Our target is a 2Fe-2S ferredoxin-type domain-containing protein from a Planctomycetota bacterium.

Here is the target sequence: MSKITVISATETKVAEGNGSLLEVCYDHDLPIPFGCQSGKCGICTVKVVDGKLAETSRSEAAILEAFDCGEGVRLACQAHVAGDVVLEPING

And here is the starting nanobody, numbered straight along its chain: QVQLQESGGGLVQAGGSLRLSCAASGSISSIGFMGWYRQAPGKEREQVAGINSRGGTIYADSVKGRFTISRDNDTVYLQMNSLKPEDTAVYYCAANVKSEYRPYRYYMYWGQGTQVTVSS

Predicted structure:
Amino acid sequence: MSKITVISATETKVAEGNGSLLEVCYDHDLPIPFGCQSGKCGICTVKVVDGKLAETSRSEAAILEAFDCGEGVRLACQAHVAGDVVLEPING
Amino acid sequence: QVQLQESGGGLVQAGGSLRLSCAASGSISSIGFMGWYRQAPGKEREQVAGINSRGGTIYADSVKGRFTISRDNDTVYLQMNSLKPEDTAVYYCAANVKSEYRPYRYYMYWGQGTQVTVSS
């Protein structure tokens, strides 16, 4: 289990989990917004403030580039937990 | 309730242009993403283009360089140039609207679709 800290505009929330970040966020009601959940809409973009998530796939990287996301940004709906991490949602 | 109103579809000759528009109205708290999808008979609905709230855009490979998505507040447009017969489909507007009842959830709303037919 890894410690996931989410710092949103209105709250900071912590959970423990592994595997799919989407599932961890739903299971623990973490304050990351989700829309399409298929990596197409960009609503779930997060900045990785500390730690890291599992390696970015080629398809995720292409979407992040298309939406002009900066360094250290991931799609939470596509990402997997790979250790303790601190995340900051870009859209909320 | 959120409603999406599409317009601009029709019949056009190959090589021609059409401009689709879609306005969102109703109980709109926040729209984070808007997009255009299309479905030809016997095929699955596919994403054509999308635009996020920060102006970032994405396109299907099949339309890159020919189609341009743009957004003005709660209205989204699709400029379709150099149209081909294979672009023939029903085009749907879609928007992700923030839930009034669940924090951090967006729901996808769909328009009724507008027919685009490209004749050879």

The complexes we look at are computed models, and every binding outcome is a prediction drawn from them, not a measurement.

We begin with N96S+Y104F, both in the binder's CDR3. N96 rests against target I43. Y104 hydrogen-bonds to target T10, lies along P31, I32 and P33, and pairs its backbone with that of F34. The predicted outcome for binding is a decline, so the starting design remains our reference, the best design so far. The variant has no reliable placement on the target. Losing the tyrosine hydroxyl or shrinking residue 96 could each be responsible.

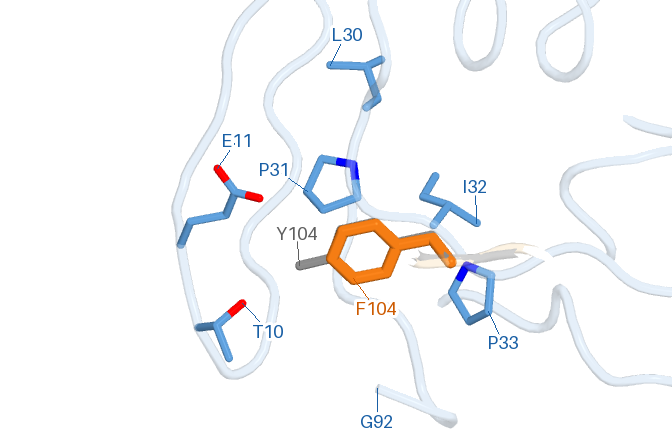
Binder change Y104F near target T10, P31, I32 and P33, with the old side chain gray, the new one orange and target residues blue. Only one of the repeated predictions is pictured each time, with dashes for its possible hydrogen bonds; some don't hold up in repeat predictions, and the text doesn't count them.

Now take Y106Q. The binder's tyrosine contacts target P33, F34 and I43, and shares a backbone hydrogen bond with F34. This variant gives a large loss of predicted affinity. Its bound position is uncertain, but a flexible, polar glutamine is probably a poor substitute for a ring on such a nonpolar patch.

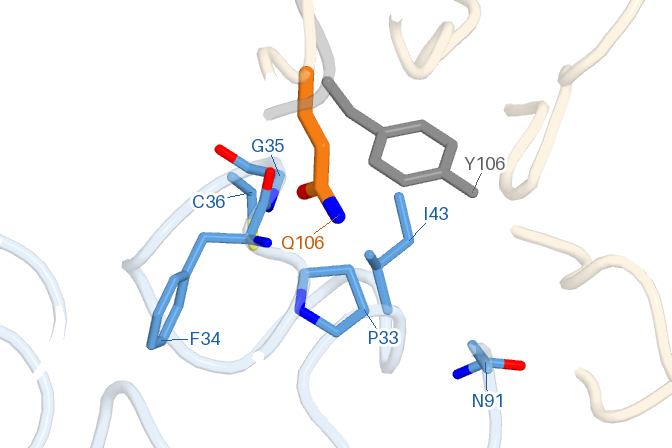
Y106Q laid onto the earlier design's pose, beside target P33, F34 and I43.

Next we evaluate M108E, at a CDR3 methionine with no lasting contact with the target. This binder is predicted to bind about as strongly as the reference, which stays in place. The glutamate just grazes target C36, and the binder's framework residue Q47 gains a hydrogen bond to the backbone of target K40. Position 108 may be too peripheral for this change to matter.

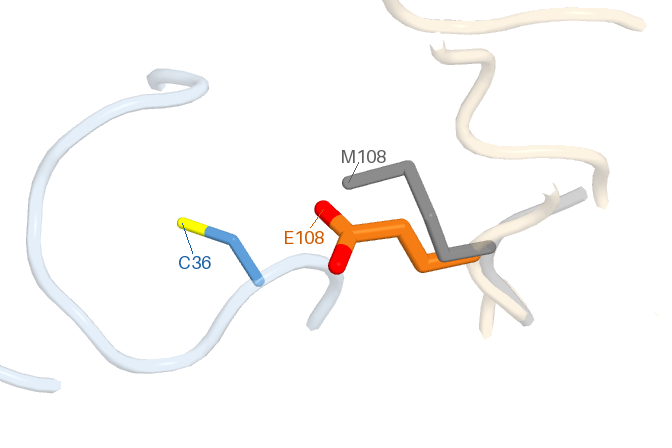
M108E beside target C36.

R105Y replaces a CDR3 arginine that lies against target Y26 and hydrogen-bonds to it. Carrying this change, the modeled complex appears far less stable than the reference. No dependable arrangement emerges for us to inspect. Arginine offers a long reach and a charged tip that donates hydrogen bonds, and a rigid tyrosine may be unable to meet Y26 in the same way.

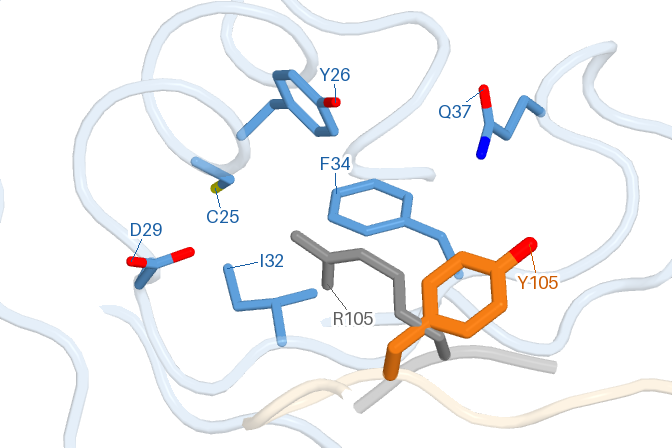
R105Y with target Y26, D29, F34 and Q37.

Over in CDR2, R54G removes a side chain that only brushes target I90 and N91. With glycine there, the binder is expected to hold the target more loosely. The model settles on no clear binding geometry, and such light contacts hardly explain the loss. The arginine's charge may help, or glycine may make the loop too flexible.

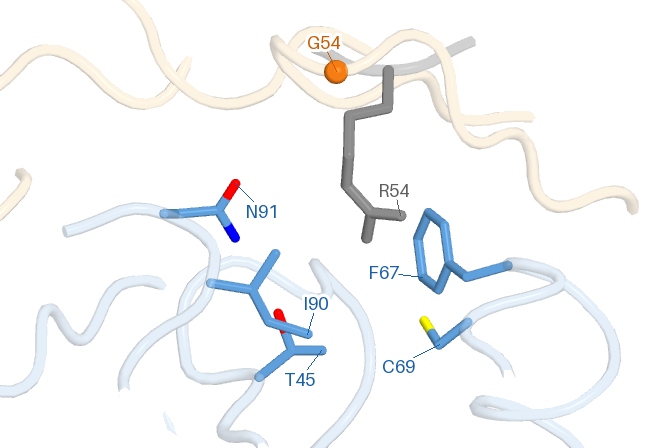
R54G near target F67, I90 and N91.

Consider N96F+E100R. In the binder, N96 touches target I43, while E100 has no consistent partner. Predicted binding strength for this variant seems higher than for the reference, so it becomes the new reference, with both changes carried forward. F96 keeps I43 and extends over target G35, C36 and C41, and binder Q47 gains a hydrogen bond to the target's K40 backbone. R100 stays out of steady contact. The ring plausibly covers surface that asparagine leaves open, though we cannot separate that from the charge reversal at 100.

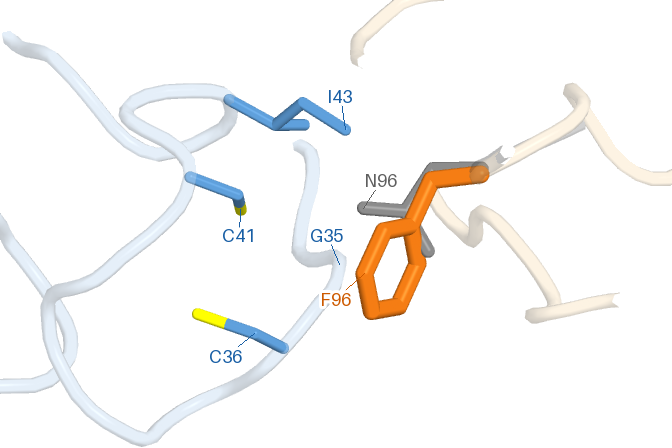
N96F among target G35, C36, C41 and I43.

On this background we make F33V in CDR1, where the phenylalanine sits against target C41 and F67. The computed result is a decline in binding. Valine contacts target I43 instead. Binder Q47 also loses its hydrogen bond to target K40, and binder Y106 no longer presses against target F34. A short, branched side chain seems unable to span the same gap, and its neighbors may shift in response.

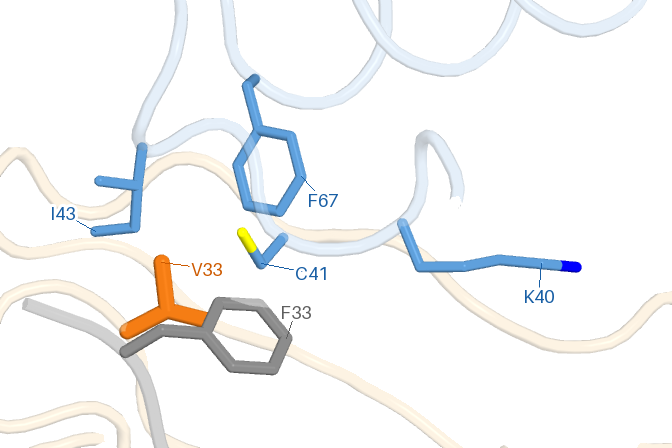
F33V with target K40, C41, I43 and F67.

Y106L returns us to the binder tyrosine that covers target P33, F34 and I43 and bonds to the F34 backbone. Here the prediction is a loss of affinity. Leucine preserves the backbone bond and the I43 contact, but gives up the packing against P33 and F34. Being hydrophobic is apparently not enough, and the broad, flat shape of tyrosine probably matters too.

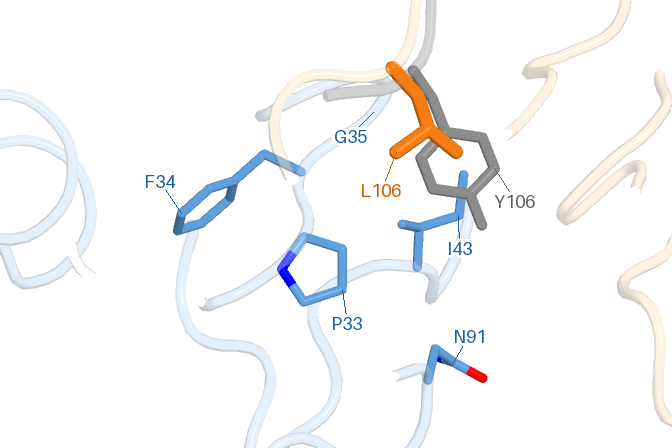
Y106L beside target P33, F34 and I43.

We then test G56D+T57E in CDR2. Binder G56 lightly touches target F67, and T57 skims target A66 and F67. This binder is predicted to bind more weakly than the reference. D56 now sits against F67, while E57 retains only a glancing contact with A66. A likely cost is placing carboxylates, which prefer water, beside a nonpolar stretch of helix, although either change could dominate.

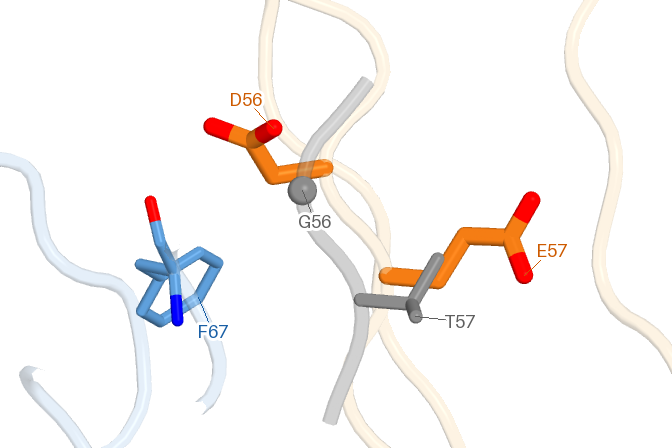
G56D+T57E beside target F67.

Y107E changes a CDR3 tyrosine that makes no persistent contact with the target. With glutamate there, the modeled complex appears more stable than the reference, and we carry this variant forward as the new reference. E107 has no steady partner either, so the contacts do not explain the gain. An effect on loop shape or overall charge is possible.

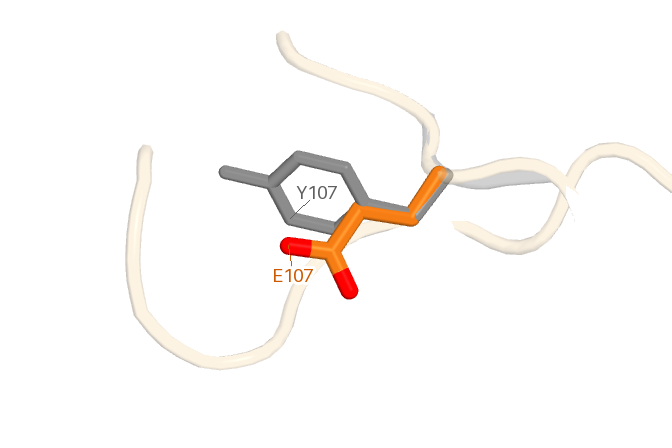
Y107E, with no target residue close enough to be drawn.

Now we try F33W+F96H. In the current reference, binder F33 meets target C41, I43 and F67, and binder F96 covers target G35, C36, C41 and I43. Once both rings are replaced, the binder is predicted to grip the target more loosely. H96 keeps the same partners, but W33 retains only C41, and binder Q47 loses its hydrogen bond to target K40. Tryptophan may be too bulky for its slot, or histidine too polar for its patch.

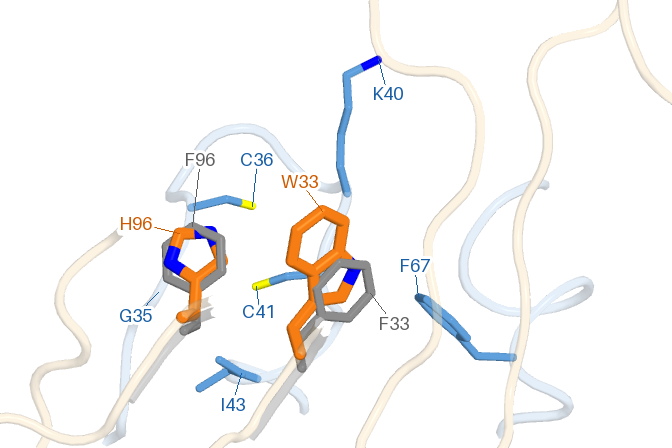
F33W+F96H with target G35, C36, C41, I43 and F67.

I58F alters the CDR2 isoleucine that leans on A66 and F67 in a target helix. Computed binding strength seems far lower than for the reference. The ring touches target I63 and F67, leaving A66. Binder R54 gains a hydrogen bond to the backbone of target I90, while binder Q47 loses its bond to target K40. These wider shifts suggest that the larger side chain pushes the binder into a poorer fit.

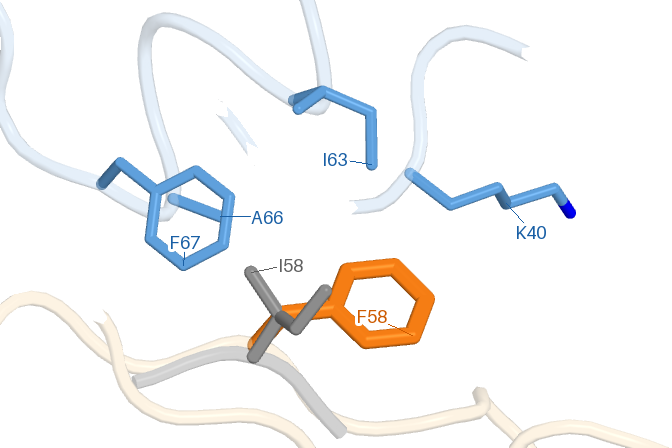
I58F near target K40, I63, A66 and F67.

The next pair of changes is G56L+R105L. Binder G56 is at the fringe of target F67, and binder R105 lies on target Y26 and hydrogen-bonds to it. The predicted outcome is a steep decline in binding. L56 makes contact with target F67 and D68, but binder I58 loses target A66, and L105 leaves Y26 and merely brushes target F34. Losing the arginine's interaction is a plausible cause, in line with R105Y, though crowding at 56 may contribute.

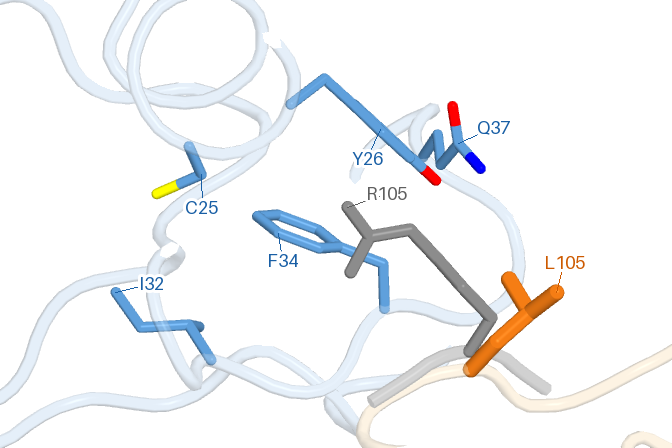
R105L with target Y26, I32, F34 and Q37.

Take I58L+M108Q. Binder I58 contacts target A66 and F67, while M108 has no regular contact. This variant yields a gain in predicted affinity and becomes the reference, keeping both changes. L58 nestles against target I63 and F67, Q108 finds no steady partner, and binder F96 lets go of target C41. Notice that leucine touches the same residues that phenylalanine does at 58, so the partners alone cannot explain the difference. A smaller, more adaptable side chain may fit the helix better, but we cannot exclude a contribution from Q108.

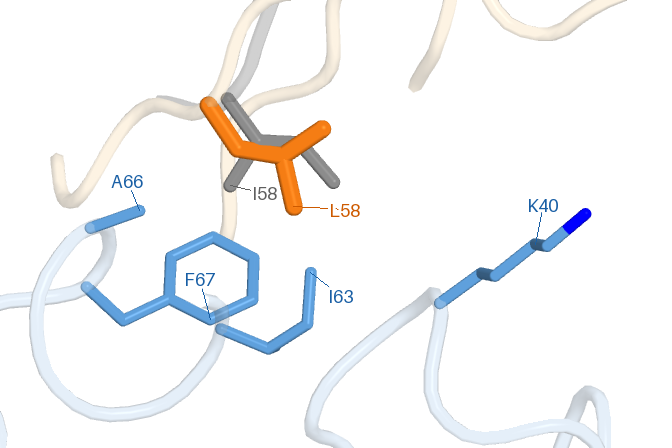
I58L near target K40, I63, A66 and F67.

We evaluate F96A+Y106W. Binder F96 now rests on target G35, C36 and I43, and binder Y106 on target P33, F34 and I43, with its backbone bonded to F34. This binder is expected to bind far more weakly than the reference. A96 scarcely reaches I43. W106 keeps P33, I43 and the backbone bond, but loses the packing with F34. Binder F33 leaves target I43, and both it and binder Q47 come to lie against target K40. Removing the ring at 96 probably opens a gap, and tryptophan may bring a mismatch of its own.

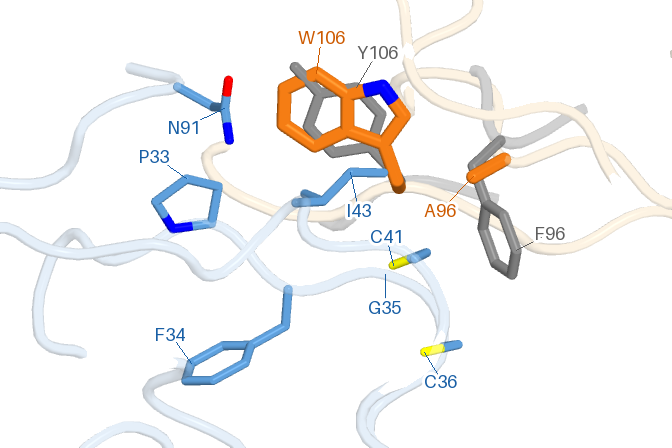
F96A+Y106W among target P33, F34, G35, C36 and I43.

R105L+Y106A changes adjacent binder residues, the arginine bonded to target Y26 and the tyrosine over target P33, F34 and I43. Carrying both changes, the computed complex appears much less stable than the reference. L105 turns to target F34 and Q37, and A106 keeps only its backbone bond to F34. Elsewhere, binder R102 forms a salt bridge with target D29, binder F96 regains target C41, and binder Y104 loses target I32. The new interactions apparently cannot replace what the arginine and tyrosine provide.

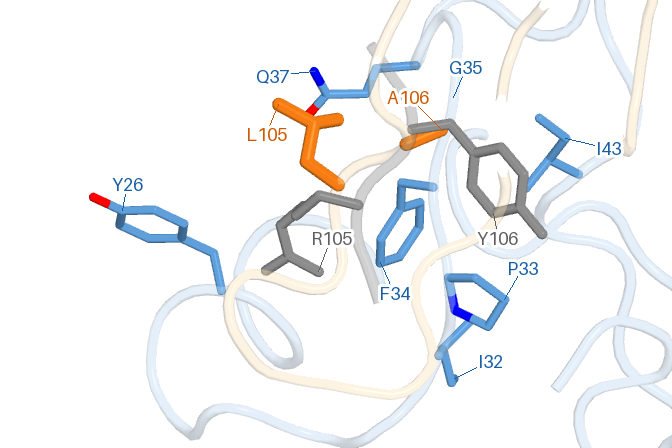
R105L+Y106A with target Y26, P33, F34, Q37 and I43.

In G32P+F96L, we change a CDR1 glycine that grazes target I43, along with the binder ring covering target G35, C36 and I43. Once these changes are made, the modeled binder holds the target more loosely. P32 presses on I43, and L96 contacts target G35, C41 and I43 but misses C36. Binder F33 loses its own contact with I43. Proline may displace its neighbor, or leucine may cover this loop less well than a flat ring.

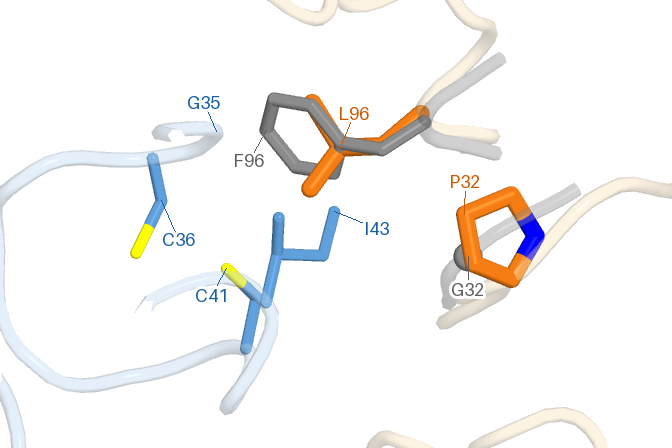
G32P+F96L beside target G35, C36, C41 and I43.

Now consider F96G+Y104Q. Binder F96 lies over target G35, C36 and I43. Binder Y104, in this reference, hydrogen-bonds to target T10 and E11, touches P31 and I32, and pairs with the F34 backbone. Predicted binding strength seems far below that of the reference. G96 has no stable contact. Q104 keeps the backbone pairing and touches target P31 and P33, but the bonds to T10 and E11 are gone. Binder F33 loses target F67, while binder Q47 and L58 settle against target K40. Either missing ring could account for much of the loss.

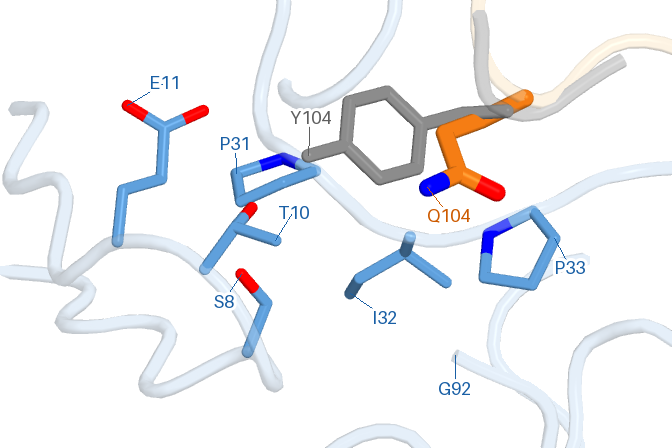
Y104Q near target T10, E11, P31, I32 and P33.

The best design overall is therefore I58L+N96F+E100R+Y107E+M108Q. It is predicted to bind far better than the starting nanobody, and its interface is modeled with confidence.

Here is its sequence: QVQLQESGGGLVQAGGSLRLSCAASGSISSIGFMGWYRQAPGKEREQVAGINSRGGTLYADSVKGRFTISRDNDTVYLQMNSLKPEDTAVYYCAAFVKSRYRPYRYEQYWGQGTQVTVSS

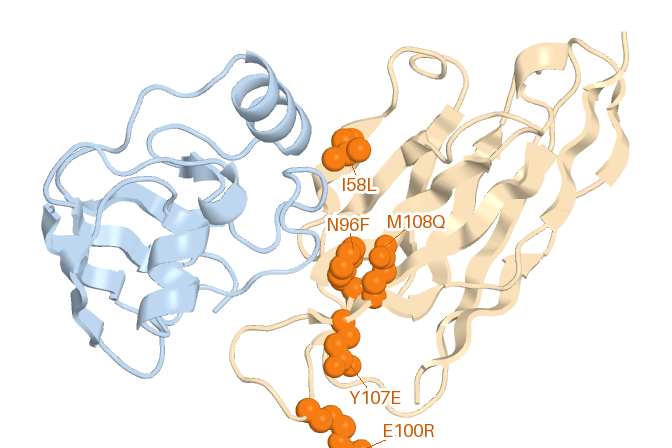
The whole final complex, with the target pale blue, the binder pale orange and the side chains that differ from the start as orange spheres.

So what does this target want from a binder? The predictions favor a CDR3 that pairs its backbone with target F34 and presents Y104, R105 and Y106. Tyrosine at 104 combines packing with hydrogen bonds to target T10 and E11, arginine at 105 reaches target Y26, and tyrosine at 106 covers target P33, F34 and I43.

They also favor phenylalanine at binder 33, spanning target C41, I43 and F67, and probably at 96, over target G35, C36 and I43. Against target I63 and F67, position 58 does best with a medium aliphatic side chain, leucine in the best design. Binder N52 on target F67 and binder Q47 on the target's K40 backbone complete the interface, though neither is varied here. Away from it, the models prefer glutamate to tyrosine at 107, for reasons the contacts do not reveal.

The predictions argue against shrinking the interface rings, replacing R105, trading R54 for glycine or putting phenylalanine at 58. More tentatively, since those changes come in pairs, they discourage tryptophan at 33 or 106 and acidic residues at 56 and 57.